Scientist: The site on the cell division protein SepF from Frankiaceae mixes acidic side chains with hydrophobic patches and exposed backbone. How does an antibody Fv satisfy all three?

The target is MSDDASPDEEALVFEVADYGDAHHAITAYRENGVVIVDYRAADEATQRRVADICTGASLARGFSPFRLATGVYFLTTGRFPTRTERQKFRD

The starting Fv is VH: QVQLKESGPGLVAPSQSLSITCTVSGFSLTSYAVNWVRQPPEKGLEWLGMILDDGNTAYNSALKSRLSITKDNSKSQVFLKMNSLQTDDTARYYCAMSYSNTYFAYWGQGTLVTVSA VL: NIMMTQSPSSLAVSAGEKVTMSCKSSQSLSKNKLRSNYLAWYQQKPGQSPKLLIYWAKFQRSGVPDRFTGSGSGTDFTLTINSVQTEDLAVYYCHQFLGGHTFGGGTKLEIK

The two are predicted to dock like this:
Amino acid sequence: MSDDASPDEEALVFEVADYGDAHHAITAYRENGVVIVDYRAADEATQRRVADICTGASLARGFSPFRLATGVYFLTTGRFPTRTERQKFRD
Amino acid sequence: QVQLKESGPGLVAPSQSLSITCTVSGFSLTSYAVNWVRQPPEKGLEWLGMILDDGNTAYNSALKSRLSITKDNSKSQVFLKMNSLQTDDTARYYCAMSYSNTYFAYWGQGTLVTVSA
Amino acid sequence: NIMMTQSPSSLAVSAGEKVTMSCKSSQSLSKNKLRSNYLAWYQQKPGQSPKLLIYWAKFQRSGVPDRFTGSGSGTDFTLTINSVQTEDLAVYYCHQFLGGHTFGGGTKLEIK
């Protein structure tokens, strides 16, 4: 079965080192309607702030963020993560 | 705090094999890929290959027959082996972290490998 | 293979001047629907390893000064330094990651 029915929809992944990268991920979310924010390599204080920012940005658009794994959020304006997107971050 | 550090032999004779170890900290090898890049003196950057979080590898097609990348997730180590060295393989060898097949977010300091008789 | 061409190979400017350098790819670096550009820029100061400056063609990595901006799409990309500082002495490399990984030849920036 082809789970590649929507190959053009793969969300960009932003590996976040600090707040500036999180800001850029939110810009991409605004522009594209979807983004993956990976903050697993950031320090604990940054991780907490990034989680809050992602939650706030998603809520402001009327959605809740999908947690693909600890430290990885999928932000959306309606569509669900693809199988590939979910499988790359499985806990 | 993400860090990568390369450790290699320094000097290698022609026709021998190169082995370099990249030791990482601040991230898991089961979450991120590690790339190998080399830079000959006074020249640009050349991607050699990578090992993905799941252990799959990809190589620069021009060098594929001479390269092998492996890792030990529990030791946080990635290994580059390059066979049949010649003097034009003299370069600084770097490892670099990426999420999957994307941009290189963090780089090691590099280790110089000189191929000389 | 996607080939990357940078120009100029070198340039020298006075501190405070605006610098623009070019990176061109042999194929489009955008994916269809999202128009993502699979391009990054790195700075390599003398004696140092490369450092990520710009990713996804236009986003500044955390800690990179605002004077560094990336622009362009498709096959043509530009790194701009709006007011060059003496510490910007480096070689700048572009990097495509759409199909394999290829670096441009670099642009060496010197400060007069």

Colleague: Its structures and binding effects all come from a model, so experiments could disagree. Numbering runs sequentially along each chain. H: and L: mark the heavy and light chains, and unprefixed residues are the target's. Each step modifies the reference, the best design so far.

Scientist: What does H:Y32G/H:Y99F/L:L34K do?

Colleague: H:Tyr32 hydrogen-bonds to Asp38 and lies against Glu15 and Ala41. H:Tyr99 rests on Val13 and Phe89, and L:Leu34 on Glu9 and Asn32. The variant is predicted to bind much more weakly, with no reliable pose. Glycine removes both ring and hydroxyl, a plausible cause.

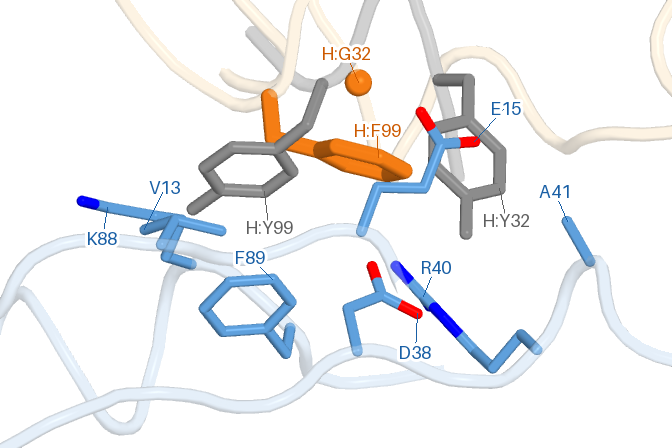
H:Y99F and H:Y32G near Val13, Asp38 and Phe89, with old side chains gray, new ones orange and target residues blue. These views use one predicted model apiece and draw its polar contacts as dashes; the description keeps to bonds found in a majority of the models.

Scientist: And H:S31N/L:L34T/L:S36G?

Colleague: H:Ser31 hydrogen-bonds to Arg40, while in CDR-L1, L:Leu34 meets Glu9 and Asn32 and L:Ser36 meets Leu12. This is a better predicted binder and becomes the reference. H:Asn31 adds packing and a backbone hydrogen bond with Arg40, and L:Ser62 gains a bond to Asp18. The new light-chain residues only graze the target, so the longer, polar asparagine may be what helps.

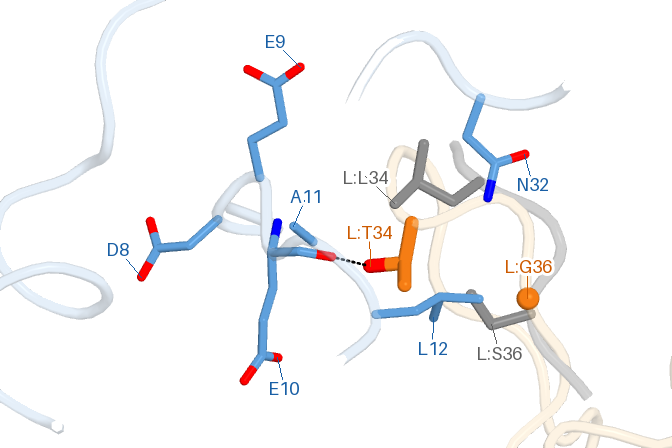
L:L34T and L:S36G near Glu9, Glu10 and Leu12.

Scientist: What about L:R35S/L:Y55N/L:W56G?

Colleague: L:Arg35 brushes Asn32. Framework residue L:Tyr55 touches Phe14 and bonds to Asp21, and L:Trp56 in CDR-L2 covers Leu12 and Phe14 and bonds to the Val13 backbone. Predicted binding is far weaker, and the pose moves. L:Asn55 takes over the Val13 bond and L:Ser35 reaches Glu9, but these probably cannot make up for the lost hydrophobic cover.

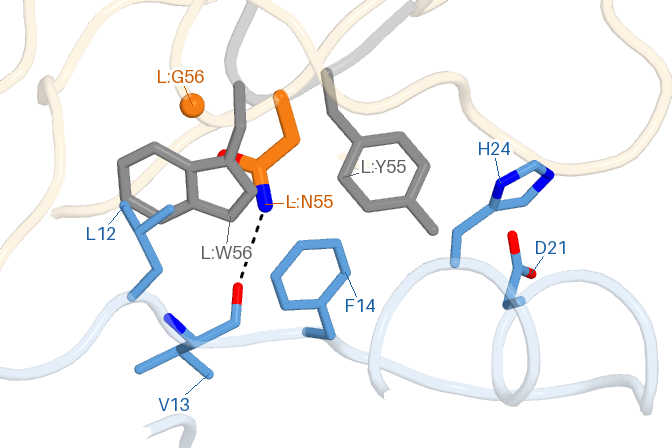
L:Y55N and L:W56G near Leu12, Val13 and Phe14.

Scientist: How does H:G26F/L:N32R/L:G36K fare?

Colleague: H:Gly26 skims Ala41, L:Gly36 skims Leu12, and L:Asn32 has no lasting contact. It is a much poorer predicted binder, without a trustworthy pose. Replacing glycines might strain the loops, but the contacts don't settle it.

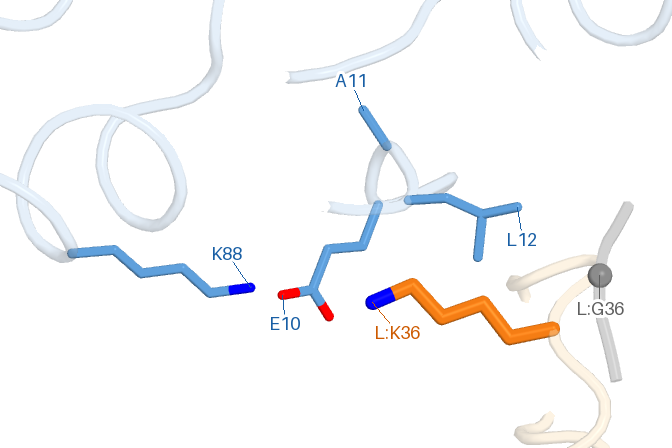
L:G36K near Glu10, Ala11 and Leu12.

Scientist: And L:R35H/L:G36E/L:Y55I?

Colleague: L:Arg35 and L:Gly36 lightly touch Asn32 and Leu12, respectively, and L:Tyr55 contacts Phe14 and Asp21. The variant is predicted to bind more tightly and is the new reference. L:Ile55 keeps the Phe14 packing without the Asp21 bond, L:His35 makes no steady contact, and L:Glu36 lies against Leu12 and Glu10 despite the like charge. H:Tyr106 gains packing on Ala17 and L:Ser62 on Gly20 and Asp21, while H:Tyr32 leaves Glu15 and L:Phe59 leaves His24. A better overall fit may outweigh the repulsion.

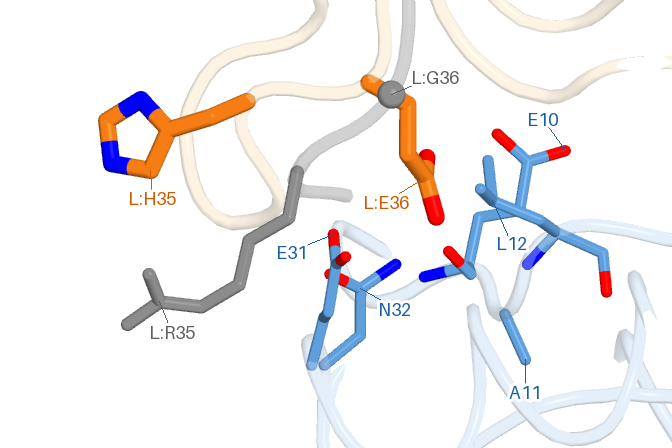
L:G36E and L:R35H near Glu10, Leu12 and Asn32.

Scientist: What happens with H:A105K/L:E36R/L:R61I?

Colleague: H:Ala105 grazes Glu15, and L:Glu36 touches Glu10 and Leu12. L:Arg61 forms salt bridges with Glu15 and Asp21 and bonds to the Glu15 backbone. Binding is predicted to be much weaker. H:Lys105 pairs with Asp21 and bonds to the Glu15 backbone, and L:Arg36 bonds to the Glu10 backbone, but L:Ile61 hardly reaches the target. The arginine's network seems hard to replace.

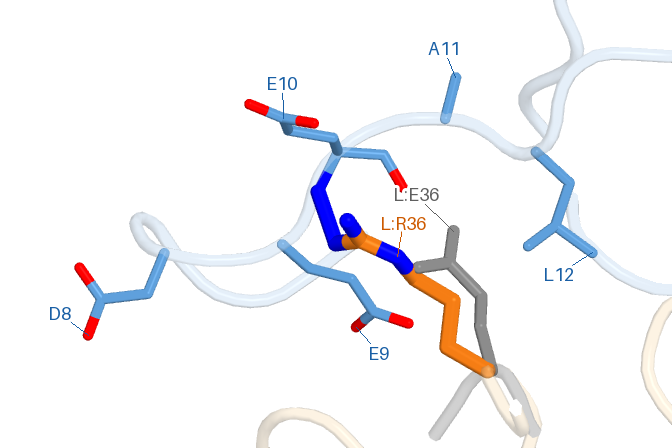
L:E36R near Glu10 and Leu12.

Scientist: And H:N31Y/L:T34R/L:R61Y?

Colleague: H:Asn31 holds Arg40, L:Thr34 now leans on Glu9, and L:Arg61 links Glu15 and Asp21. This yields a far poorer predicted binder with an uncertain pose. Tyrosine cannot form the arginine's salt bridges, which may contribute.

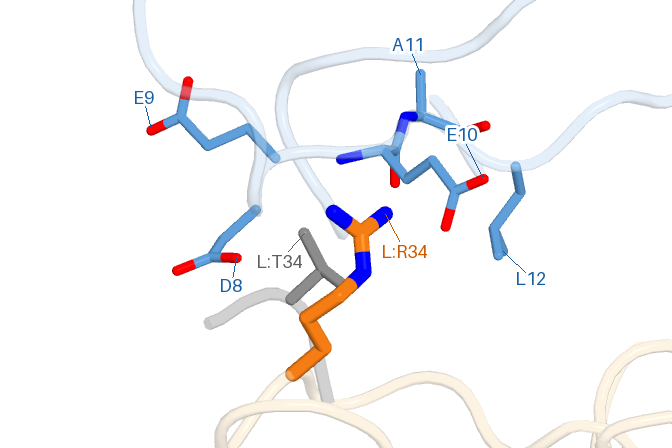
L:T34R near Glu9 and Glu10, laid onto the reference pose.

Scientist: What of H:N31K/H:Y32R/L:E36S?

Colleague: In CDR-H1, H:Asn31 bonds to Arg40 and H:Tyr32 to Asp38, while L:Glu36 rests on Glu10 and Leu12. The model expects much weaker binding and finds no dependable pose. Positive charges beside Arg40 could be repelled, even with Asp38 nearby.

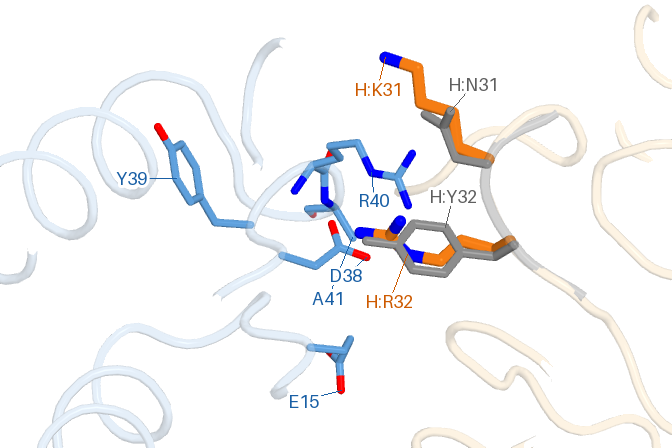
H:Y32R and H:N31K near Asp38 and Arg40, laid onto the reference pose.

Scientist: How about H:Y103S/L:Y38R/L:R61K?

Colleague: H:Tyr103 bonds to the Glu15 backbone, L:Tyr38 brushes Glu10, and L:Arg61 engages Glu15 and Asp21. The variant is predicted to bind far more weakly. L:Arg38 pairs with Glu10 and L:Lys61 with Asp21, but neither L:Lys61 nor H:Ser103 holds Glu15, although H:Tyr99 picks it up. Charge alone may be insufficient, since lysine lacks arginine's broad, forked hydrogen-bonding group.

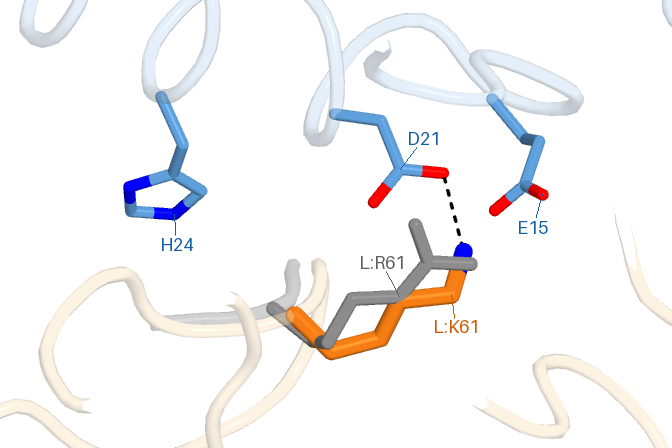
L:R61K near Glu15, Asp21 and His24.

Scientist: And H:N31F/H:Y32R/L:Q60R?

Colleague: The heavy-chain pair bonds to Arg40 and Asp38, and L:Gln60 has a backbone hydrogen bond with His24. Predicted binding falls sharply, and no pose is convincing. Phenylalanine's side chain cannot hydrogen-bond as asparagine's does, and losing H:Tyr32 may add to the cost.

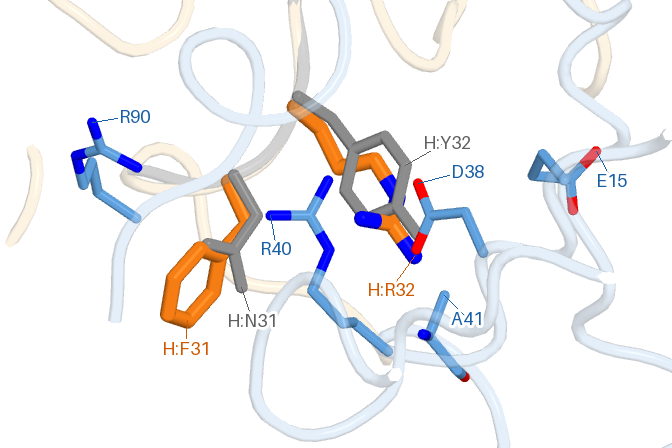
H:Y32R and H:N31F near Asp38 and Arg40, laid onto the reference pose.

Scientist: What does H:A33S/H:Y99R/L:T34R give?

Colleague: H:Ala33 has no stable contact, H:Tyr99 in CDR-H3 covers Val13 and Phe89, and L:Thr34 touches Glu9. It gives a much poorer predicted binder that cannot be placed reliably. A charge probably suits that hydrophobic patch less than a ring does.

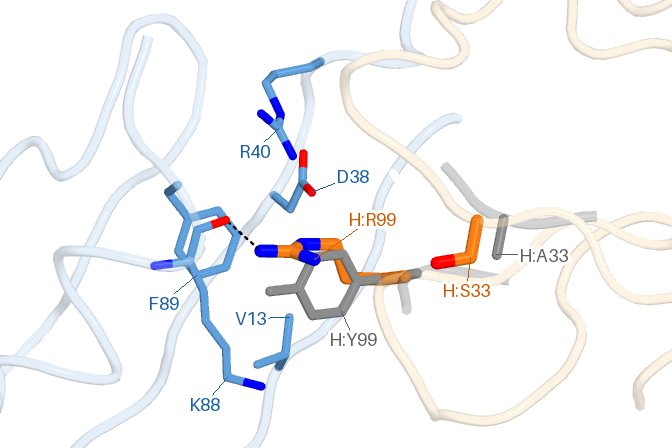
H:Y99R and H:A33S near Val13, Arg40 and Phe89.

Scientist: And H:Y106T/L:T34D/L:S62R?

Colleague: H:Tyr106 rests on Ala17 and L:Thr34 on Glu9. L:Ser62 bonds to Asp18 and Asp21 and sits against Gly20. This one is predicted to bind more weakly. L:Arg62 forms salt bridges with both aspartates and L:Lys33 gains one with Glu9, but H:Thr106 and L:Asp34 lose contact, and L:Arg61 stops packing on Asp21. Exposed salt bridges compete with water and may not repay the lost packing.

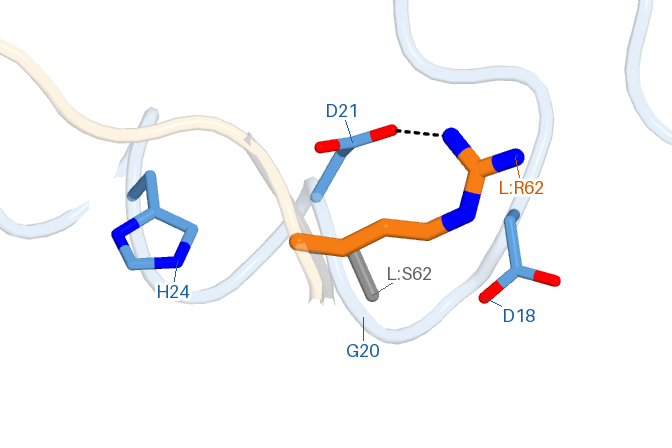
L:S62R near Asp18, Gly20 and Asp21.

Scientist: What about H:Y32R/L:E36S/L:Q60R?

Colleague: H:Tyr32 touches Asp38 and Ala41, L:Glu36 touches Glu10 and Leu12, and L:Gln60 bonds to His24. Much weaker binding is predicted, with the pose unresolved. H:Asn31 is intact here, which points toward H:Y32R as the shared problem, though it is never tested alone.

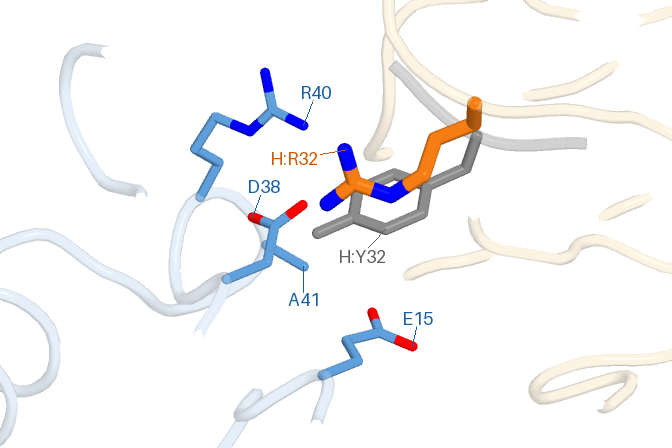
H:Y32R near Asp38, Arg40 and Ala41.

Scientist: And H:Y32G/L:K31L/L:F59Y?

Colleague: H:Tyr32 bonds to Asp38, L:Lys31 has a salt bridge with Glu10, and L:Phe59 nestles against Phe14, Thr27 and Ala28. The result is a far poorer predicted binder with no credible pose. Losing either the tyrosine or the charge pair could explain it.

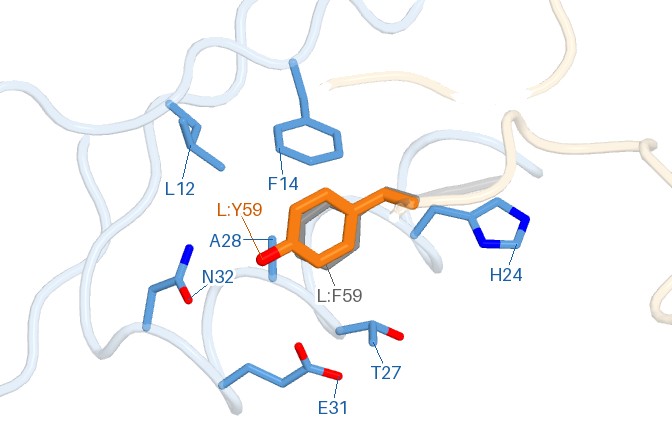
L:F59Y near Phe14, Thr27 and Ala28, laid onto the reference pose.

Scientist: How does H:Y99R/L:Y38F/L:F59Y do?

Colleague: H:Tyr99 covers Val13 and Phe89, L:Tyr38 skims Glu10, and L:Phe59 meets Phe14, Thr27 and Ala28. It is predicted to bind much more weakly, and its placement is doubtful. Both H:Arg99 and L:Tyr59 would bring polar groups to largely nonpolar surfaces, so either may be responsible.

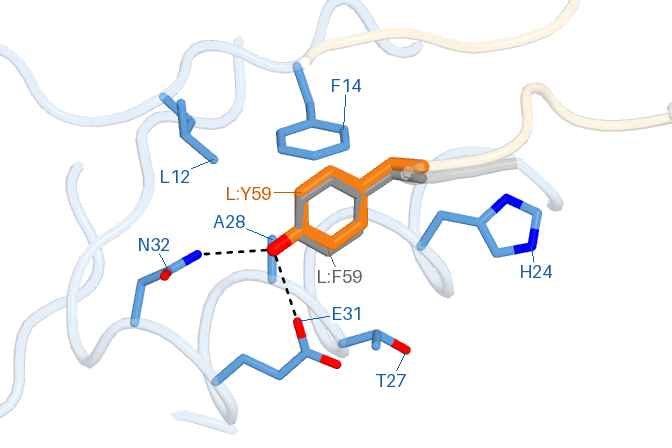
L:F59Y near Phe14, Thr27 and Ala28.

Scientist: And H:A105I/H:Y106F/L:R61I?

Colleague: H:Ala105 brushes Glu15, H:Tyr106 lies on Ala17, and L:Arg61 bridges Glu15 and Asp21. Predicted binding is far weaker, with no settled pose. Isoleucines offer those carboxylates no partner, which probably matters.

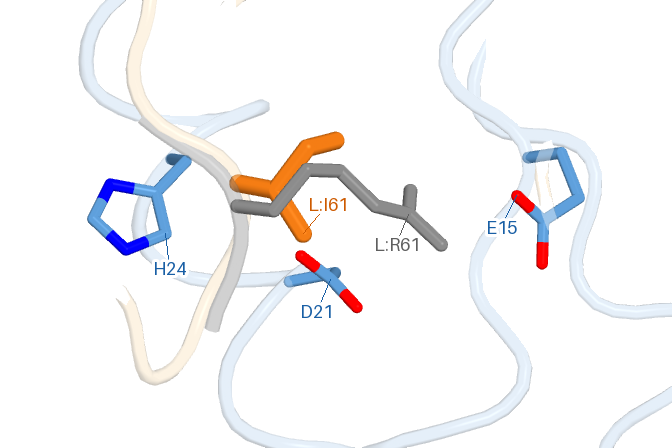
L:R61I near Glu15 and Asp21, laid onto the reference pose.

Scientist: Which design comes out best?

Colleague: The reference from step 5, a far better predicted binder than the start, with a confidently modelled interface. It carries H:S31N/L:L34T/L:R35H/L:S36E/L:Y55I.

Its sequence is VH: QVQLKESGPGLVAPSQSLSITCTVSGFSLTNYAVNWVRQPPEKGLEWLGMILDDGNTAYNSALKSRLSITKDNSKSQVFLKMNSLQTDDTARYYCAMSYSNTYFAYWGQGTLVTVSA VL: NIMMTQSPSSLAVSAGEKVTMSCKSSQSLSKNKTHENYLAWYQQKPGQSPKLLIIWAKFQRSGVPDRFTGSGSGTDFTLTINSVQTEDLAVYYCHQFLGGHTFGGGTKLEIK

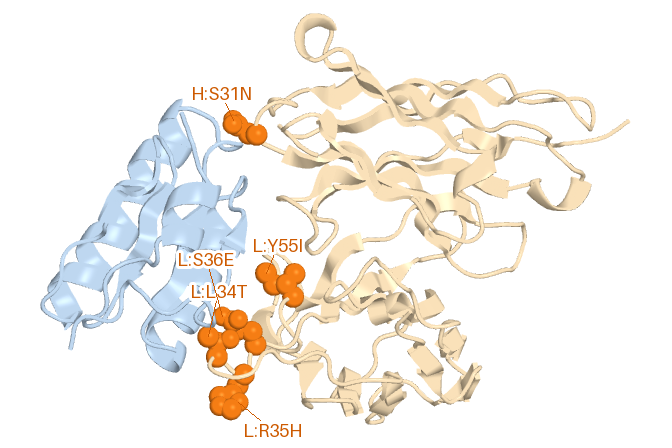
The final complex, with the target pale blue, the binder pale orange and side chains that differ from the start as orange spheres.

Scientist: So what does this target want?

Colleague: The replacements come in groups, so individual roles are inferred. The predictions favor hydrophobic cover over Leu12, Val13 and Phe14, from L:Ile55, L:Trp56, L:Phe59 and H:Tyr99. They favor L:Arg61 spanning Glu15 and Asp21, with H:Tyr103 bonding to the Glu15 backbone, and neutral hydrogen-bonding partners for Arg40 and Asp38 in H:Asn31 and H:Tyr32. Around these, H:Tyr106 covers Ala17, the small, polar L:Ser62 meets Asp18 and Asp21, and L:Lys31 and L:Lys58 pair with Glu10 and Glu31.

They disfavor stripping the aromatic side chains from L:Trp56, H:Tyr32 or H:Tyr99, and replacing L:Arg61, even with lysine. Avoid adding positive charge simply because the site is acidic: every variant here that introduces a lysine or arginine is a poorer predicted binder, even where new salt bridges form.